Editing an antibody against mercuric reductase

A methionine on a strand of bacterial mercuric reductase lay at the center of the site examined here, touched by both chains of an antibody Fv. Beside it were a leucine and a valine, and around them several glutamates.

Target sequence: MKTIELHVTGMTCEGCENTVMKAVNELDGVTESMASHVEELTVVSYDTTLTNPEAITAAIEKVGYTVEGPVIKQSPVE

Starting antibody: VH: QVQLVQSGSEVKKPGASVKVSCKASGYTFTDYLISWVRQAPGQGLEWMGWIDPKNGKTKYGNNLQGRVTVTTDTSTATAYMEVRSLTSDDTAVYYCARNTISVSEEAFGVWGQGTLVTVSS VL: DVVMTQSPLSLPVTLGQPASISCRSSQSLDDSDGSTSVNWFQQRPGQSPRRLIYKVSNRSSGVPDRFSGSGSGTTFTLKISRVEAEDVGIYYCMQFDIFLSTFGQGTKVEIK

Backbone model:
């Protein structure tokens, strides 16, 4: 298990936070997440054998929010 | 000025419940988590968990989840922590603290003054 | 669960001398994990805890520069370069993880 934090912009309210957390929590291997529009962060606890930061990033971006900072690759399944 | 002011000390009998309040001022209450930490006499600090006032989401420490309930009232900017089925092992000072989801300059930067709960037969 | 183990548990020091407190985590807290880190707290007699250091080495506002934090992996250190009388109290490290934070058992610093 690892816990990561992602810089996520575009969240403006608690509804946006809930949308991000729901999308991330639906990934296999994610155990818990917390999003904060005030901190512009999403913190995710996950099983490294089942998922990875790239898949988590993709899930957040699919629901319309931006993950800032270095991105290793934007490939589906990597 | 950011402040957390807690309710006064309590004396309870075993088997009773206690509810400690933590009133916040000087900041937007719904922007931060409220965390709870307790300290038995002569002992160290024990993390109990937290609540997010925006949505009521909670997280509890592994050994406390069955007996502890945290809540908030956003209209009064007050967090509450209740411990049920008290035993003498629950005698402690209970603290609230303002927290964030990341380890930051603001995480655990502001603490309440503490509330002594004494459980005696 | 991450266990934080402090050493020593009792630390008598002479005024004006350095003091060093160690905290060891049961799991690596390497920077590559991103979201977990170490804070240090001071609790003076009869007072609430006060955060001295966050994120391993950052001093909180209003904390004197005689306090410093360092470490990586499993070993973290709080140093006081010159102990003053007001530094008496109990010092705690904490592994910060929003899903399960854990404190060390505390180190009592007293003037001998």
């Amino acid at each position: 298990m690892k816990t990561i934090e992602l810089h996520v912009t575009g969240m403006t309210c608690e509804g946006c936070e809930n949308t991000v957390m729901k999308a991330v929590n639906e990934l296999d291997g994610v155990t818990e997440s917390m999003a904060s529009h005030v901190e512009e962060l999403t913190v995710v606890s996950y099983d490294t054998t089942l998922t990875n930061p790239e898949a988590i990033t993709a899930a957040i971006e699919k629901v319309g929010y931006t993950v800032e900072g270095p991105v290793i690759k934007q490939s589906p399944v990597e | 000025q950011v402040q957390l002011v807690q309710s006064g000390s309590e004396v309870k009998k075993p088997g009773a419940s206690v509810k400690v309040s933590c009133k916040a001022s000087g900041y937007t209450f719904t922007d931060y988590l409220i965390s709870w930490v307790r300290q038995a006499p002569g002992q160290g600090l024990e993390w109990m968990g937290w609540i997010d006032p925006k949505n009521g989401k909670t997280k509890y420490g592994n050994n406390l989840q069955g007996r502890v309930t945290v809540t908030t009232d956003t209209s009064t900017a007050t967090a509450y922590m209740e411990v049920r089925s008290l035993t003498s092992d629950d005698t402690a000072v209970y603290y609230c603290a303002r927290n964030t989801i990341s380890v930051s300059e603001e995480a655990f930067g502001v603490w309440g003054q503490g509330t002594l709960v004494t459980v005696s037969s | 669960d991450v266990v934080m183990t402090q050493s020593p548990l009792s630390l008598p020091v002479t005024l004006g001398q350095p003091a060093s407190i160690s905290c060891r985590s049961s799991q690596s807290l390497d920077d590559s994990d991103g979201s977990t880190s170490v804070n240090w707290f001071q609790q003076r007699p009869g007072q609430s805890p006060r955060r001295l250091i966050y994120k391993v080495s950052n001093r909180s506002s209003g904390v004197p520069d005689r306090f410093s934090g360092s470490g990586s992996g499993t070993t973290f250190t709080l140093k006081i370069s010159r102990v003053e009388a007001e530094d008496v109290g109990i010092y705690y490290c904490m592994q910060f993880d929003i899903f399960l934070s854990t404190f060390g058992q505390g180190t009592k610093v007293e003037i001998k």

All structures and changes in binding described here were predicted, and none was measured. Residues are numbered sequentially along each chain, not by an antibody scheme. Each mutant was built on and compared with the best design so far, the incumbent.

The first mutant was heavy D31N/N55Q. Heavy D31, in CDR-H1, rested on target V38, while N55, in CDR-H2, grazed target E14, E17's helical neighbor N18, and M21. The model found it more likely to bind, and it became the incumbent. Heavy N31 kept the valine contact, Q55 also brushed target E17, and D52 settled against target M34, although light S35 lost a hydrogen bond. Shedding a negative charge near an acidic surface may have helped.

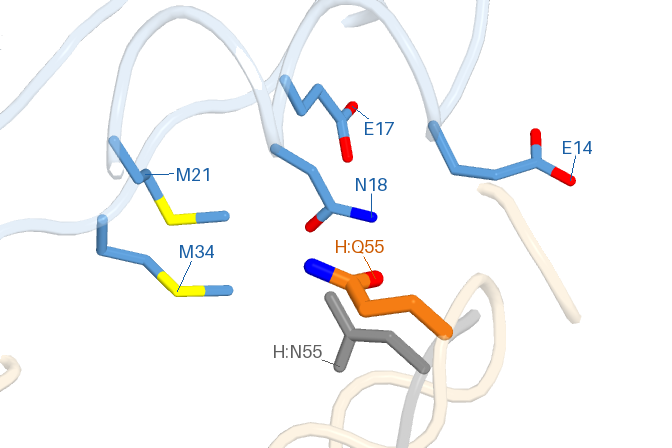
Heavy N55Q is shown near target E14, E17, N18, M21 and M34, with the old side chain gray, the new one orange and the target residues blue. Dashes in these pictures mark polar contacts in a single prediction; the text follows the consensus of the predictions, so the two can differ.

Next, heavy K54S was paired with light I98L. The lysine formed a salt bridge with target E17 and touched H37; the isoleucine lay against target V43. Predicted binding became less likely. Light L98 added contact with target M34, but heavy S54 lay against target E14 with no salt bridge. That loss was a plausible cost, especially with acidic heavy D52 still nearby.

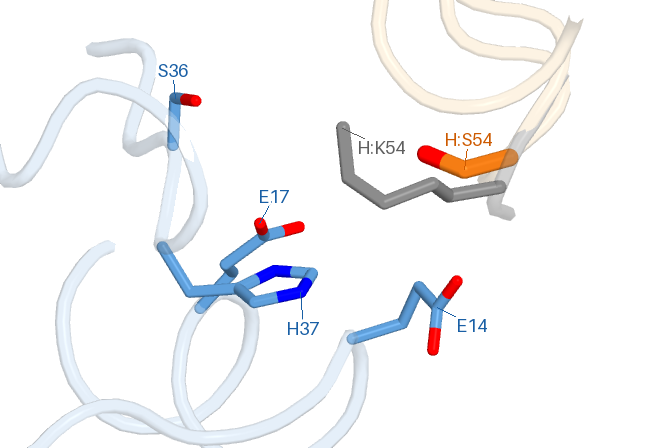
Heavy K54S is shown with target E14, E17, S36 and H37.

Light S35I/F99Y changed a CDR-L1 serine touching target I4 and E5, and a CDR-L3 phenylalanine nestled among target T3, E32, S33, M34, V43 and S45. This mutant was far less likely to bind, by the model. It could not be placed reliably, so crowding by the isoleucine or the added hydroxyl remained a guess.

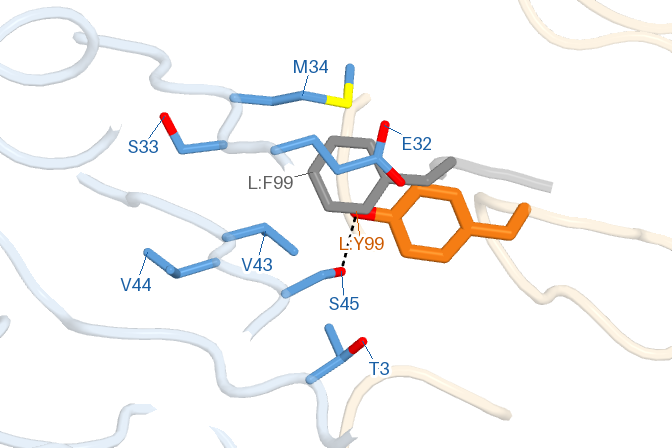
Light F99Y is shown among target T3, E32 to M34, and V43 to S45.

In heavy Q55D/K57M, the old glutamine skimmed the target helix bearing E14 and E17, while the lysine touched target M21 and M34 and hydrogen-bonded to the S33 backbone. The modelled chance of binding fell sharply, and no dependable arrangement emerged. Both edits made CDR-H2 more negative, which probably suited the nearby glutamates poorly, and methionine could not donate the lysine's hydrogen bond.

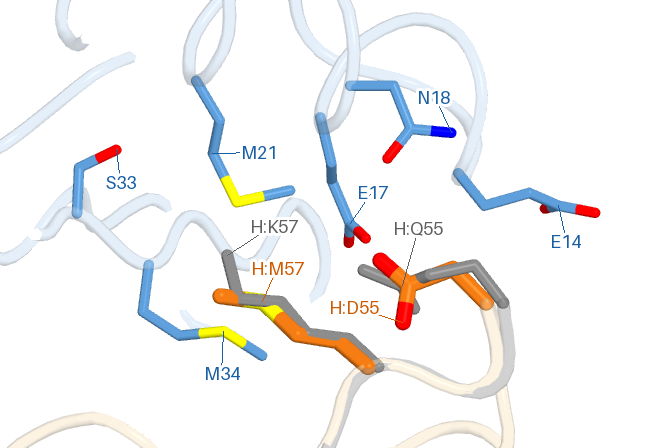
Heavy Q55D/K57M is laid onto the earlier design's pose beside target E14, E17, N18, M21, S33 and M34.

Heavy N31M came with light D31E, replacing an asparagine against target V38 and an aspartate just within reach of target K2. The model rated the pair less likely to bind. The methionine still met only the valine, and the glutamate held no lasting contact. Losing a weak attraction to the lysine may have mattered, but the contacts explained little.

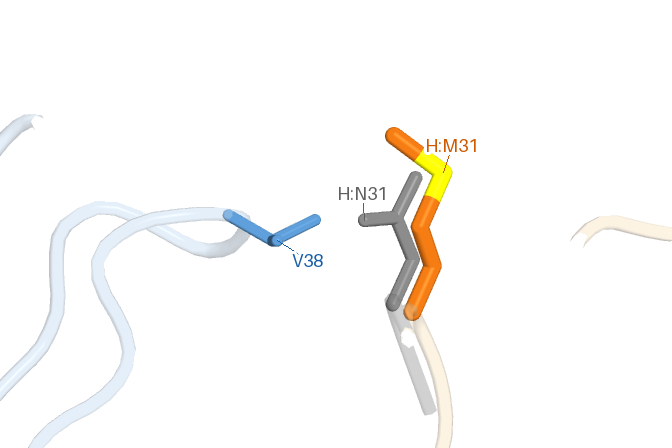
Heavy N31M is shown beside target V38.

Light S35G/S37T altered the serine against target I4 and E5 and another with no regular target contact. Binding was more likely, by the model, and both edits joined the incumbent. Light G35 formed a backbone-to-backbone hydrogen bond with target T3, while T37 stayed clear of the interface. Elsewhere, heavy V103 gained a backbone hydrogen bond to target E5, and light D97 pressed against target T3. Small, flexible glycine perhaps let the loop fit the target strand better, though neither edit was tested alone.

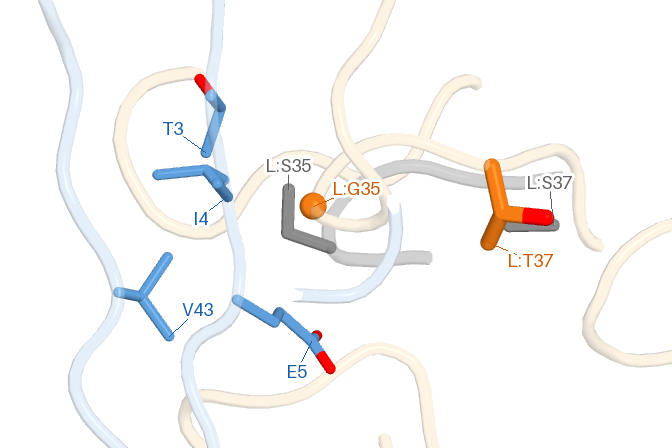
Light S35G/S37T is shown with target T3, I4, E5 and V43.

Light D97A/F99L replaced the aspartate hydrogen-bonded to target T3 and the phenylalanine spanning the target strands around M34 and V43. By the model, it was much less likely to bind, and its position on the target was uncertain. Alanine could not keep the side-chain hydrogen bond, and leucine lacked the ring's broad face, so either loss could have been responsible.

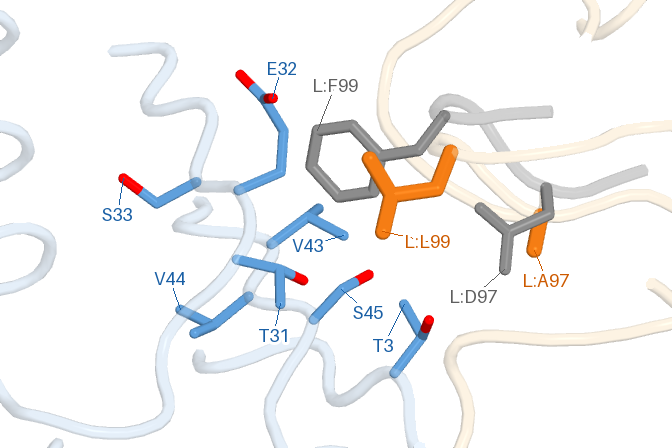
Light D97A/F99L is shown with target T3, T31 to S33, and V43 to S45.

Heavy D52N/I101L followed. The aspartate touched target M34 and sat near the like charge of E17. The isoleucine, in CDR-H3, fitted against target M34, A35, S36, L41 and V43. The prediction made binding less likely. Although the charge conflict disappeared, heavy L101 no longer reached target L41, suggesting that isoleucine's shape mattered as well as its hydrophobicity.

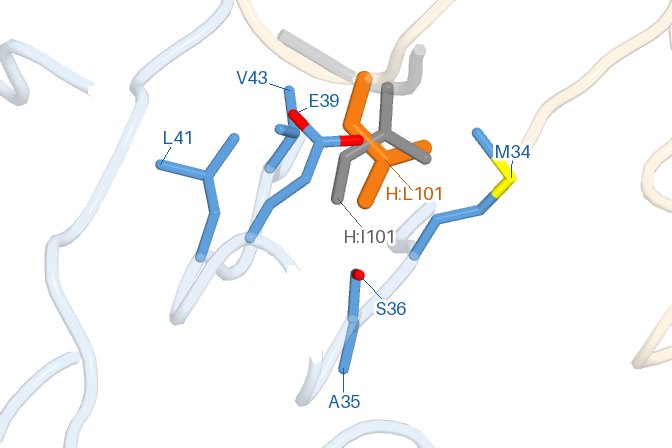
Heavy I101L is shown among target M34, A35, S36, E39, L41 and V43.

Heavy K54S/V103F edited the lysine paired with target E17 and the valine whose backbone bonded to target E5. The model judged binding far less likely. Heavy F103 kept the backbone bond and leaned on that glutamate, while heavy S54 again gave up the salt bridge. Uncompensated negative charge was a likely cost, but the contacts did not explain the size of the drop.

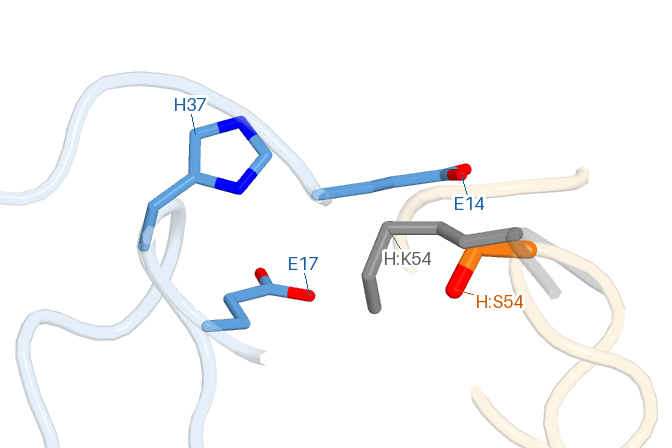
Heavy K54S is shown near target E14, E17 and H37.

Heavy K59Y/I101S exchanged a lysine salt-bridged to target E32 and the isoleucine on the patch formed by target M34, L41 and V43. The computed likelihood of binding dropped steeply. The tyrosine touched the glutamate without pairing charges, and the serine gained a hydrogen bond to target E39 but abandoned the patch. Heavy K54 also lost its salt bridge. One new polar contact apparently could not repay those losses.

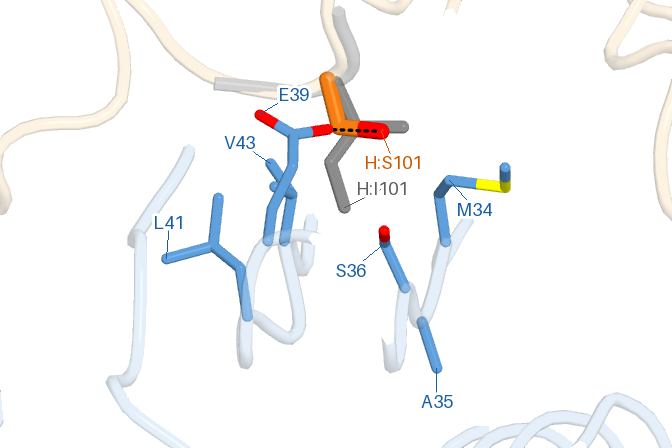
Heavy I101S is shown with target M34, A35, S36, E39, L41 and V43.

Heavy D52S/K54S changed both charged residues facing target E17, the aspartate close to it and the lysine bridged to it. This mutant was more likely to bind, by the model, and became the incumbent. The serines made only glancing contacts, while heavy Q55 came to rest on target M34 and hydrogen-bonded to the target A35 backbone. Heavy K54S had appeared in two setbacks with D52 present, so the lysine may have served mainly to offset that aspartate. Smaller neighbors may also have made room for the glutamine.

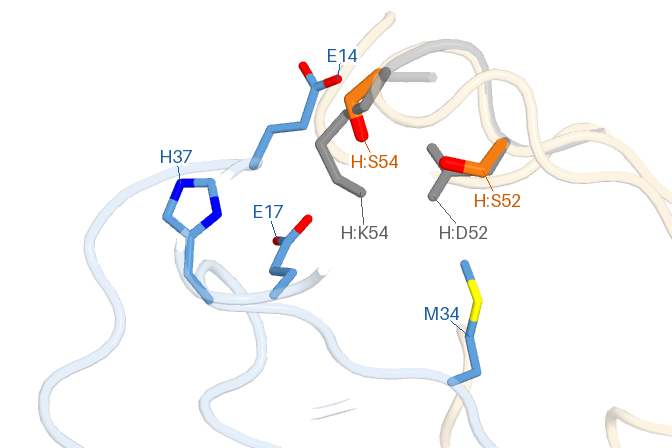
Heavy D52S/K54S is shown with target E14, E17, M34 and H37.

Heavy V103A and light I98L revisited the valine bonded to target E5 and the isoleucine on target V43. The model saw binding as about equally likely, so the incumbent stayed. Alanine preserved the bond, as expected of a backbone interaction, and leucine again added target M34 without evident benefit.

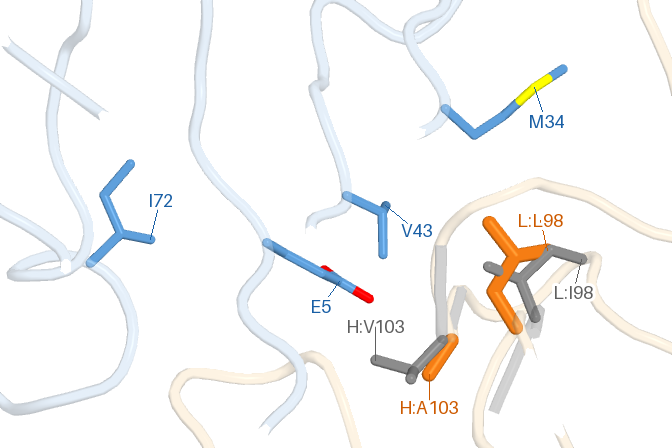
Light I98L and heavy V103A are shown with target E5, M34, V43 and I72.

Heavy S54E was combined with light T36S. The old serine grazed target E14 and E17, and the threonine grazed target T3. The predicted chance of binding hardly moved, and neither edit was kept. Heavy E54 touched target E14 and hydrogen-bonded to H37 but approached the like charge of E17, while light S36 made a backbone hydrogen bond to target K73. The gains and the repulsion may have cancelled.

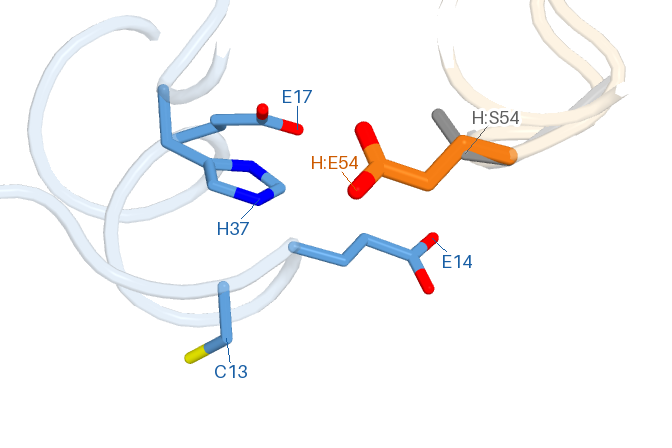
Heavy S54E is shown near target C13, E14, E17 and H37.

Heavy N31S/S52K replaced the asparagine on target V38 and a serine in faint contact with target M34. Binding came out less likely in the model. Heavy S31 kept the valine contact and K52 formed a salt bridge with target E17, but heavy Q55 lost its hold on target M34 and A35. The lysine probably displaced something more useful than it supplied.

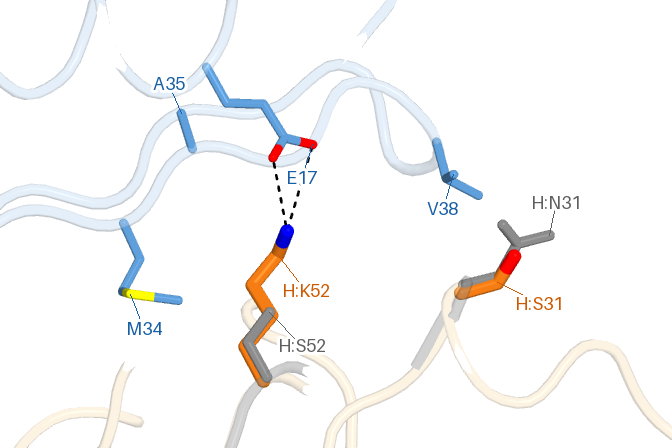
Heavy N31S/S52K is shown with target E17, M34, A35 and V38.

Heavy I101F and light D31Q altered the isoleucine on the hydrophobic patch and the aspartate at the edge of target K2. This pair was less likely to bind, by the model. The ring touched target M34, S36 and E39 but missed A35, L41 and V43, and the glutamine found no stable partner. Several CDR-H2 contacts also vanished, suggesting that the bulkier residue disturbed the fit.

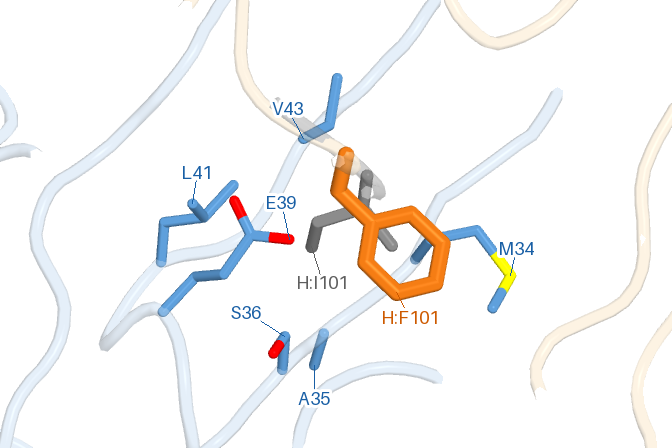
Heavy I101F is shown among target M34, A35, S36, E39, L41 and V43.

The best design overall carried heavy D31N/D52S/K54S/N55Q and light S35G/S37T. By the model, it was far more likely to bind than the starting antibody, and its interface was predicted with confidence.

Final antibody: VH: QVQLVQSGSEVKKPGASVKVSCKASGYTFTNYLISWVRQAPGQGLEWMGWISPSQGKTKYGNNLQGRVTVTTDTSTATAYMEVRSLTSDDTAVYYCARNTISVSEEAFGVWGQGTLVTVSS VL: DVVMTQSPLSLPVTLGQPASISCRSSQSLDDSDGGTTVNWFQQRPGQSPRRLIYKVSNRSSGVPDRFSGSGSGTTFTLKISRVEAEDVGIYYCMQFDIFLSTFGQGTKVEIK

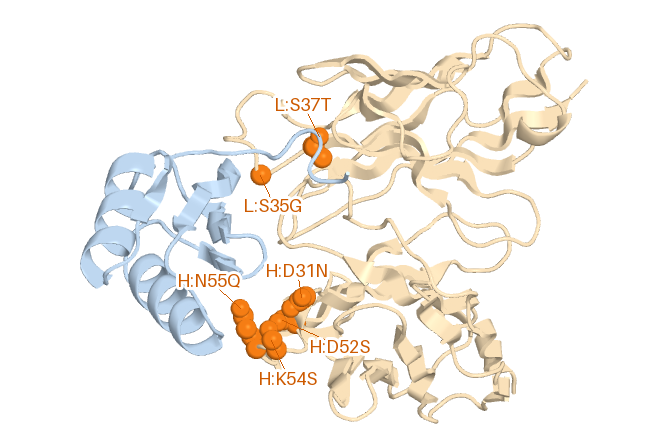
The whole final complex is shown with the target pale blue, the antibody pale orange and the side chains that differ from the start as orange spheres.

Taken together, the predictions favored a closely fitted hydrophobic core: isoleucine at heavy 101 and phenylalanine at light 99 over target M34 and V43, with the unedited heavy W50 alongside. Around it, they favored keeping heavy K59 against target E32, light D97 against target T3, and heavy Q55 and K57 as hydrogen-bond donors to the target backbone. Small residues suited the margins, with glycine at light 35 and serines together at heavy 52 and 54. Since edits came in pairs, these individual preferences were inferences.

The predictions disfavored reshaping either core residue, adding negative charge at heavy 55 while removing heavy K57, and removing heavy K54 while D52 remained. They also gave no reason to pursue a new salt bridge at the expense of well-placed neighboring contacts.